Mutating a minibinder against a Capnocytophaga cyclic nucleotide-binding domain-containing protein

Target sequence: MLLNYFSSLTPLTEKESALIDSLFVERTFRKRETLWQEGDPCKYFYFVEEGCLKLYKVDDKGGEHIFQFATENHWLTDMRSFQEKTPSLLTAEALEETSTRAITLENLNRLYEEIPALNLVFRKLSERNQQVLQDRILELLSGSAQDCYVSFSKHYPQLIHRLPQTQIAAFLGITPEFFSKMKAQLLRQ

Starting binder: MDIDDDSPEEILEAFEEMQAEFQDAYDNSDGTDGYFEAEVKFMEILYDALKKNRDRFRRRFRR

The two are predicted to dock like this:
């Protein structure tokens, strides 16, 4: 799964593929198990092979704010904590049984040195992530909840029927009750 | 950038400028630091937007 992700984006030799495979470790998580908790450093950049993760923060009133989901062929980390080796302000949790391949910053930097083509791969990943974040911020600030849900449906079509409604509502920044009403209105259209 | 006061067009323009700055940083570095810093900044802005959005709907639908 991981090697297919890279080879679909750049040609790899057998030696390069073996290096990638050796530097990524398997990390598996049960449903509701945390990858890390707020206050702990995030030590890995995770690639999801099967399952689903969420990245979130609980505010001082107990409200859950979901920043991102990551499912098959997606990546997840707290980039500041990962890069700077500082405590994370976020929590990562498995929403179902999840298998990942995970890499440390040190080993990721080794991959960049040994396989220069991977710099372009991760640059394009970062550009895509920034575009997704930008779109989401604009929708939250200036769009309706309906616009946000339509956008979620387009970006995460595999998750619409896979996730609990309360998790989708938290991602959209609305209550489950409002989400239910909004969906009923959209279905009439 | 002031997410409370700016129009959607002004916010989008600010994001495009930020992306260009980080692209330049990436092109002039070993290929990692500029994009990671951009992602950190976007995540902070996202959190503020999520709080604002939830507080708005929470007040209207708590009754």
């Amino acid at each position: 799964m991981l090697l297919n992700y890279f080879s679909s984006l750049t040609p790899l030799t057998e030696k390069e593929s073996a290096l990638i495979d050796s530097l990524f470790v398997e990390r598996t998580f049960r449903k509701r198990e945390t990858l890390w908790q707020e206050g702990d450093p995030c030590k890995y950049f995770y690639f999801v092979e099967e399952g689903c993760l969420k990245l979130y923060k609980v505010d001082d009133k107990g409200g859950e704010h979901i920043f991102q989901f990551a499912t098959e062929n997606h990546w997840l980390t707290d980039m500041r904590s990962f890069q700077e080796k500082t405590p994370s302000l976020l929590t990562a949790e498995a929403l179902e049984e999840t298998s990942t391949r995970a890499i440390t910053l040190e080993n990721l930097n080794r991959l960049y040195e040994e396989i220069p083509a991977l710099n372009l791969v991760f640059r394009k990943l970062s550009e895509r992530n920034q575009q997704v974040l930008q779109d989401r911020i604009l929708e939250l600030l200036s769009g309706s909840a309906q616009d946000c849900y339509v956008s979620f449906s387009k970006h995460y079509p595999q998750l619409i029927h896979r996730l609990p409604q309360t998790q989708i509502a938290a991602f959209l920044g609305i209550t489950p009750e409002f989400f239910s009403k909004m969906k009923a209105q959209l279905l009439r259209q | 950038m002031d997410i409370d006061d700016d129009s959607p067009e002004e916010i989008l323009e600010a994001f495009e400028e930020m992306q260009a700055e980080f692209q330049d940083a990436y092109d002039n570095s070993d290929g990692t630091d500029g994009y990671f810093e951009a992602e950190v900044k976007f995540m902070e802005i996202l959190y503020d937007a999520l709080k604002k959005n939830r507080d708005r709907f929470r007040r209207r639908f708590r009754r």

The binder's two helices lie along the target helix running from about Asn119 to Ser142. The second also reaches target Met79 and Arg80, the strands bearing His65 and Phe67, and the region around Phe178. All structures and effects on binding here come from computation, not experiment. Each round mutates the reference, the best binder so far, which changes only when a variant outranks it.

Round 1. Problem: Binder Leu50 rests on target His65 and Leu140, and Arg54 forms a salt bridge with target Asp59. What does Leu50Tyr/Arg54Asn do? Solution: It ranks worse, with no reliable pose. Asparagine cannot keep the charge pair, and tyrosine may be too bulky, but either could be responsible.

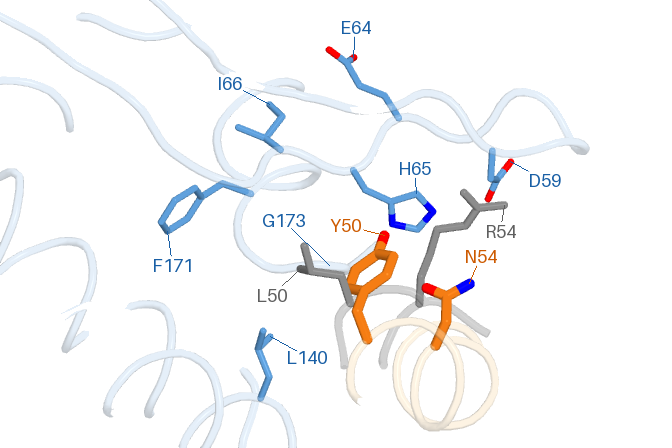
Leu50Tyr/Arg54Asn laid onto the reference pose near target Asp59, His65 and Leu140, with old side chains gray, new ones orange and target residues blue. These views use one predicted model apiece and draw its polar contacts as dashes; the text counts only contacts that most of the models share.

Round 2. Problem: Binder Phe15 lies against target Gln134, Ile137 and Leu138, while Glu16 grazes Gln134. How does Phe15Ala/Glu16Lys fare? Solution: Predicted binding is essentially unchanged. Ala15 makes no steady contact and Lys16 stays peripheral. Binder Phe42 gains contact with target Ile137, perhaps offsetting the lost ring.

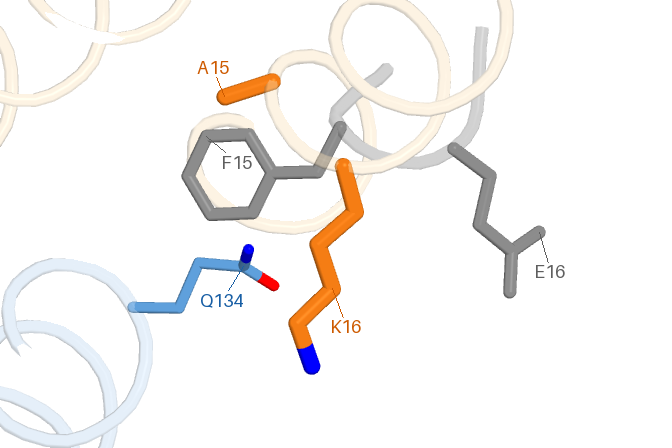
Phe15Ala/Glu16Lys near target Gln134, with the old binder laid onto the new pose.

Round 3. Problem: Binder Pro8 touches target Ser142, and Gln23 brushes target Arg123 and Glu127. What follows from Pro8Thr/Gln23Leu? Solution: Predicted binding is reduced, and the binder's placement becomes uncertain. These modest contacts do not explain why.

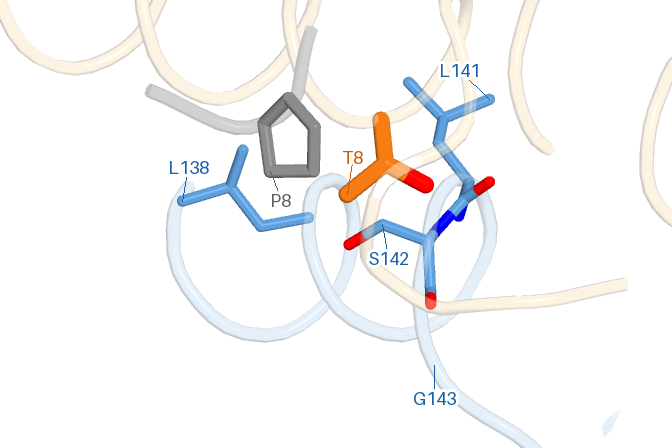
Pro8Thr laid onto the reference pose near target Leu141 and Ser142.

Round 4. Problem: Binder Pro8 meets target Ser142, Leu50 meets target His65 and Leu140, and Lys51 skims His65. What about Pro8Gln/Leu50Trp/Lys51Arg? Solution: The variant ranks worse and has no dependable pose. A second aromatic at position 50 suggests crowding, though the accompanying mutations leave that unproven.

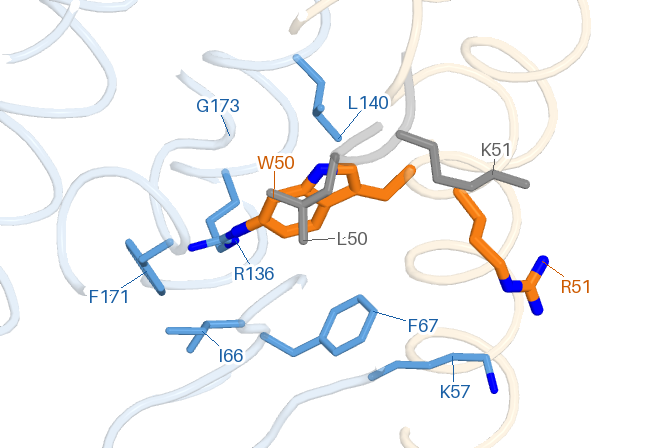
Leu50Trp/Lys51Arg near target Phe67, Arg136 and Leu140.

Round 5. Problem: Binder Gln19 lightly touches target Gln130, Gln131 and Gln134, as Gln23 does target Arg123 and Glu127. What is the effect of Gln19Glu/Gln23Ser? Solution: Predicted binding drops, with no clear docking arrangement. Such faint contacts offer little explanation.

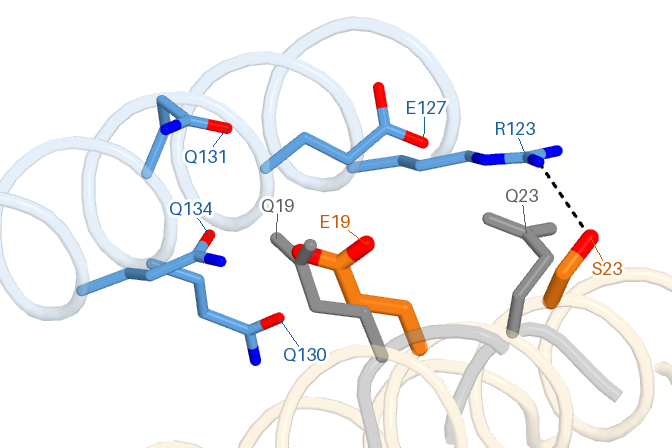
Gln19Glu/Gln23Ser near target Arg123, Glu127 and Gln134.

Round 6. Problem: Binder Pro8 touches target Ser142, Glu39 grazes target Met79, Asn129 and Leu133, and Phe42 presses on target Gln130 and Leu133. How does Pro8Lys/Glu39Ser/Phe42Tyr compare? Solution: It ranks worse, without a trustworthy pose. Burying a tyrosine hydroxyl beside target Leu133 is one possible cost.

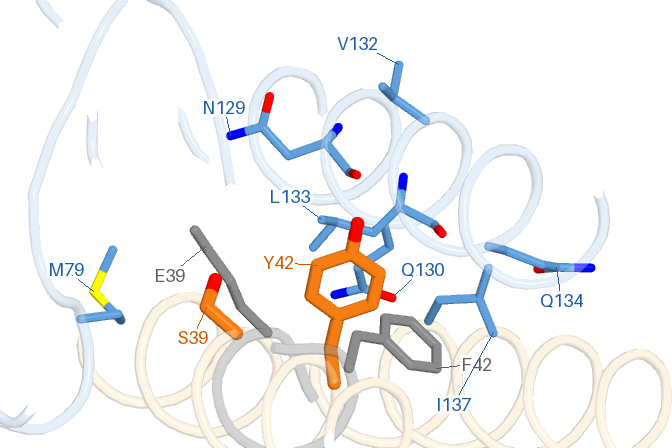
Glu39Ser/Phe42Tyr laid onto the reference pose near target Met79, Gln130 and Leu133.

Round 7. Problem: Binder Tyr26 contacts target Arg123 and hydrogen-bonds to the target Asn119 backbone, Leu46 nestles against target Phe67, Arg136 and Ile137, and Arg54 pairs with target Asp59. What comes of Tyr26Phe/Leu46Phe/Arg54Glu? Solution: Predicted binding is reduced and the pose is unresolved. A missing hydroxyl, crowding at position 46 and repulsion between two acids could each contribute.

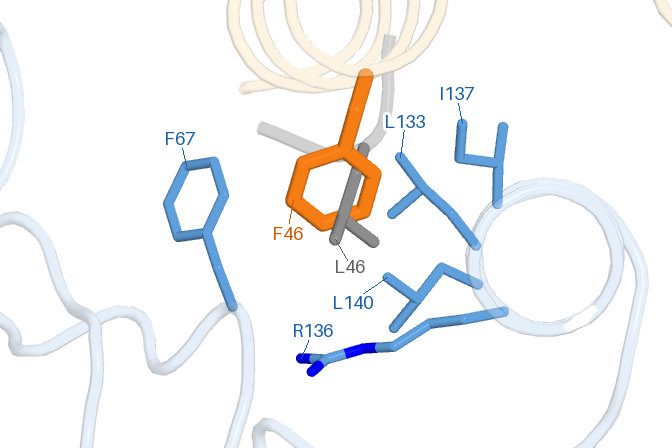
Leu46Phe near target Phe67, Arg136 and Ile137.

Round 8. Problem: Binder Ala38 touches target Gln130, while Asn53 touches target Leu140 and hydrogen-bonds to the backbone of target Leu172 and Gly173. What does Ala38Thr/Asn53His do? Solution: It ranks better and becomes the reference. Thr38 stays against Gln130. His53 hydrogen-bonds to the backbone of Leu140 and Leu172 while lying against Leu140 and Gly173, so its ring may offer both packing and polar bonding. Binder Glu39 also gains a hydrogen bond to target Ser126. Neither mutation is tested alone.

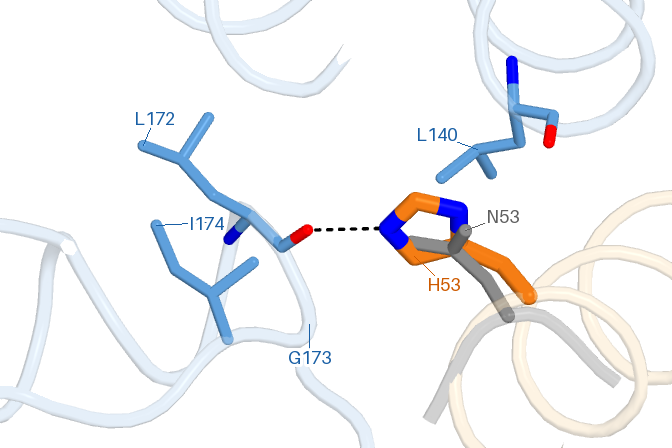
Asn53His near target Leu140, Leu172 and Gly173.

Round 9. Problem: Binder Tyr26 leans on target Arg123, and Lys51 just reaches target His65. How does Tyr26Phe/Lys51Arg fare? Solution: Though conservative, the pair ranks worse and yields no reliable pose. Tyr26 shows no hydrogen bond to the target in this reference, so the contacts leave the loss unexplained.

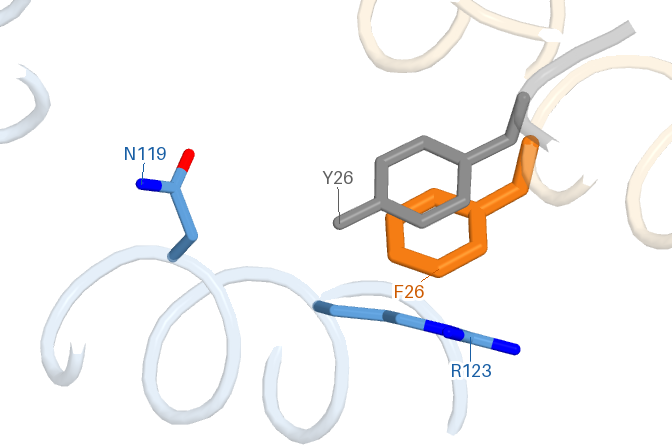
Tyr26Phe laid onto the reference pose near target Asn119 and Arg123.

Round 10. Problem: Binder Tyr35 now only skims target Ser126 and Gln130, Leu50 rests on target His65 and Leu140, and Lys52 grazes target Leu141. What follows from Tyr35Phe/Leu50Met/Lys52Tyr? Solution: Predicted binding is improved, and all three mutations carry forward. Phe35 settles among target Phe45, Met79, Phe122, Leu125 and Ser126. Flexible Met50 lies along target His65, Ile66 and Phe67, and Tyr52 covers Leu141. Added nonpolar contact probably helps, though the credit cannot be divided.

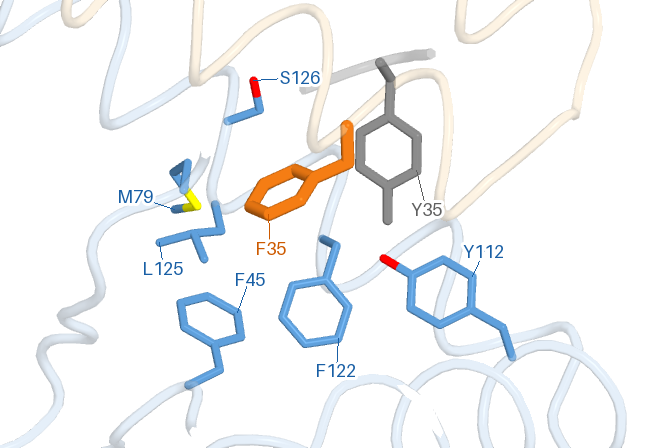
Tyr35Phe near target Phe45, Met79, Phe122 and Leu125.

Round 11. Problem: Binder Pro8 now touches target Leu141, and Phe22 lies on target Ser126, Glu127 and Gln130. What about Pro8Val/Phe22Glu? Solution: The ranking is about level, so the reference stays. Val8 keeps the Leu141 contact. Glu22 forms a salt bridge with target Arg123 and a hydrogen bond to Gln130, which may merely replace what the ring supplied.

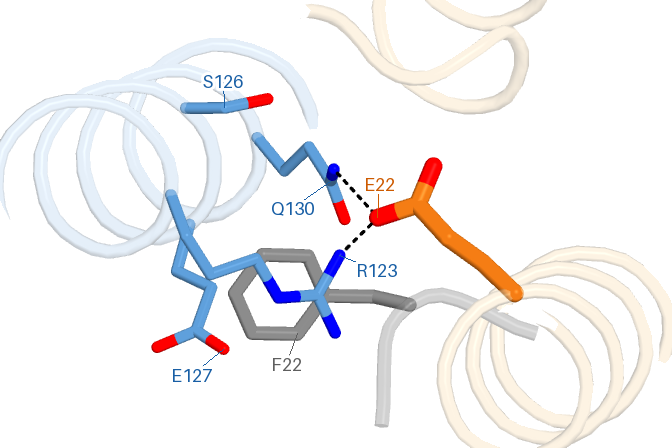
Phe22Glu near target Arg123, Glu127 and Gln130.

Round 12. Problem: Binder Pro8 rests on target Leu141, and Val40 on target Met79 and Arg80. What is the effect of Pro8Ala/Val40Ile? Solution: It ranks far better and becomes the reference. Ala8 hardly reaches Leu141, while Ile40 keeps valine's partners, perhaps filling the space more fully. Binder Gln19 and Tyr26 gain hydrogen bonds to target Gln134 and Arg123, respectively, so the first helix may have reseated. Either mutation could drive the gain.

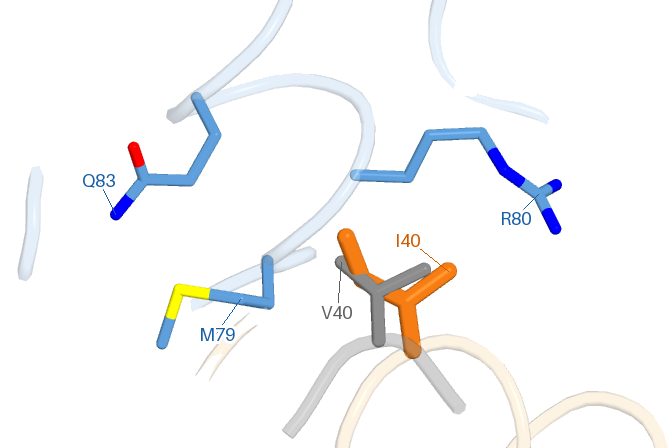
Val40Ile near target Met79, Arg80 and Gln83.

Round 13. Problem: Binder Ile3 has no steady target contact, and loop residue Thr32 touches target Phe122 and Arg123. How does Ile3Asp/Thr32Leu compare? Solution: Predicted binding is reduced. Asp3 stays unengaged, and Leu32 reaches target Leu108, Tyr112 and Phe122. The hydrogen bonds that binder Gln19 and Tyr26 just gained disappear, suggesting that the new packing comes with an unfavorable shift.

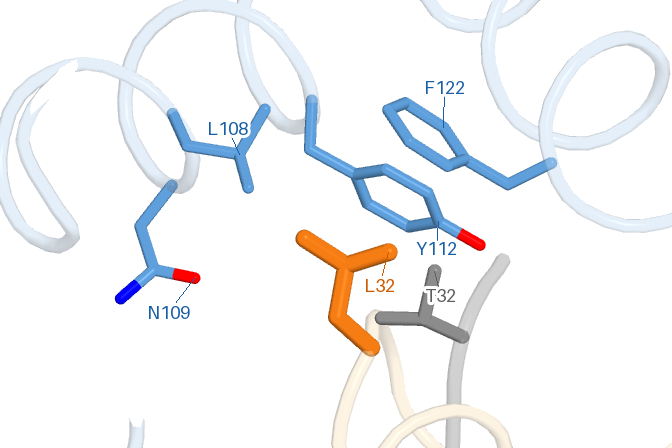
Thr32Leu near target Leu108, Tyr112 and Phe122, with the old binder laid onto the new pose.

Round 14. Problem: Binder Phe36 sits against target Met79 and Gln83, while Arg54 now touches target His65 and hydrogen-bonds to the target Glu64 backbone. What comes of Phe36Tyr/Arg54Ile? Solution: The pair ranks far worse. Tyr36 keeps only Met79, and Ile54 has no steady partner. Every replacement of Arg54 so far accompanies a loss, suggesting that its long, positive side chain matters, though none is isolated.

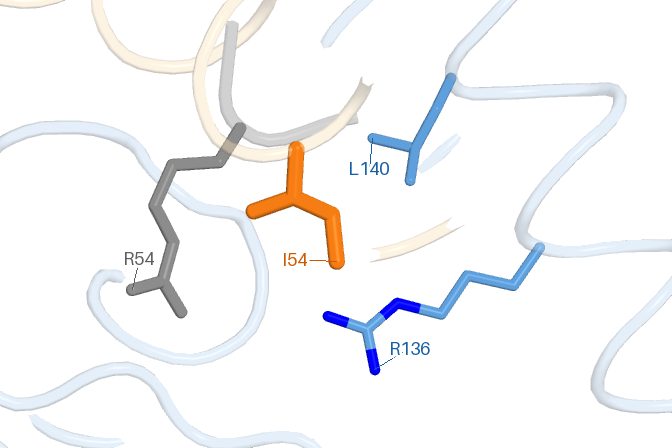
Arg54Ile with target Arg136 and Leu140, the old binder laid onto the new pose.

Round 15. Problem: Binder Gly31 makes a backbone hydrogen bond to target Arg123. Phe35 makes one to target Gln130 and now lies on Arg123 and Ser126, while Ala49 touches target Ile137, Leu140 and Leu141. What does Gly31Ser/Phe35Val/Ala49Phe do? Solution: Predicted binding is greatly reduced. Ser31 loses glycine's bond, Val35's backbone bonds to Ser126 instead, and Phe49 finds no new partners. Binder Thr38, Glu39 and Phe42 also lose contacts, so a stiffer loop or a ring wedged into alanine's space may displace the second helix.

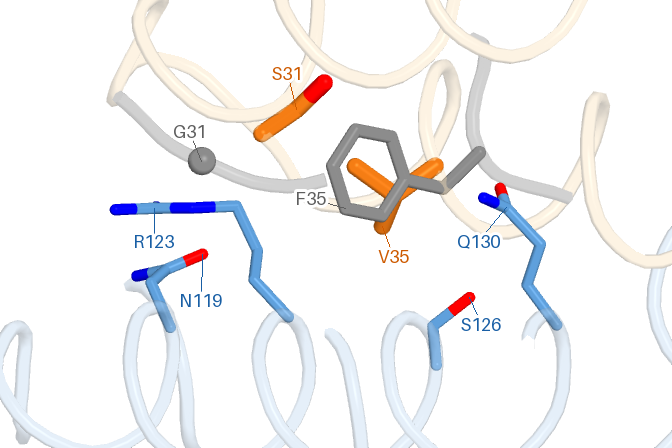
Gly31Ser/Phe35Val near target Arg123, Ser126 and Gln130.

Round 16. Problem: Binder Ile3 remains without a steady partner, and Met43 lies against target Phe67 and Leu133. How does Ile3Asp/Met43Glu fare? Solution: It ranks far worse. Asp3 again makes no lasting contact. Glu43 keeps Phe67 but loses Leu133 and approaches target Asp78. A negative charge in a nonpolar patch beside another acid is the likely cost, although Ile3Asp may contribute.

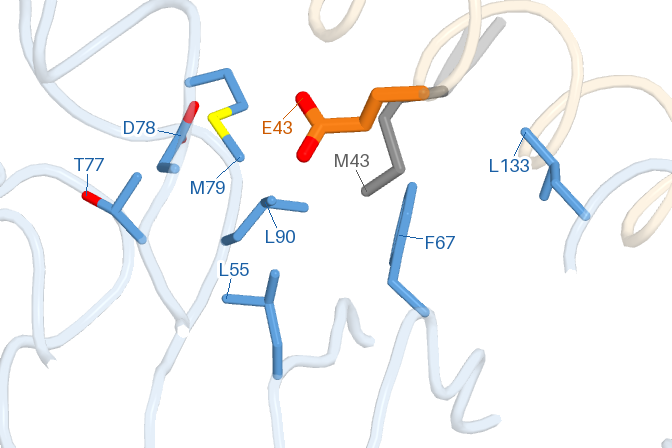
Met43Glu near target Phe67, Asp78 and Leu133.

The best design comes from round 12 and ranks far better than the start, with a confidently predicted interface. It carries Pro8Ala/Tyr35Phe/Ala38Thr/Val40Ile/Leu50Met/Lys52Tyr/Asn53His.

Final binder: MDIDDDSAEEILEAFEEMQAEFQDAYDNSDGTDGFFETEIKFMEILYDAMKYHRDRFRRRFRR

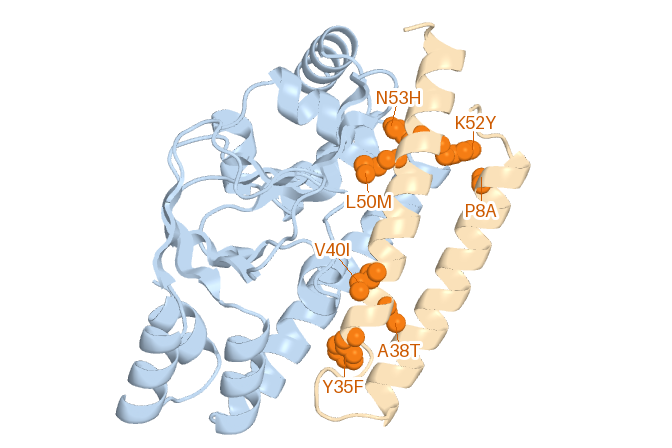
The final complex, with the target pale blue, the binder pale orange and side chains that differ from the start as orange spheres.

The predictions favor a nonpolar face on the binder's second helix. Phe42, Met43 and Leu46 cover target Phe67, Leu133 and Ile137, while Phe36 and Ile40 meet target Met79. Further along, they favor small Ala49, flexible Met50 and aromatic Tyr52 around target Leu140 and Leu141, with binder Phe57 and Phe61 against target Phe178.

Polar groups secure the margins in the model: binder Glu44 pairs with target Arg80, His53 and Arg54 bond to target backbone, and Thr38 and Glu39 bond to target Gln130 and Ser126. Near the binder's loop, the predictions favor keeping Tyr26, Gly31, Thr32 and Phe35 against target Arg123. Binder positions 15 and 22 appear more tolerant.

The predictions disfavor an acid at binder position 43, aromatics at 46, 49 or 50, added hydroxyls on Phe36 or Phe42, and replacing Arg54. Because every round combines mutations, each of these preferences remains an inference.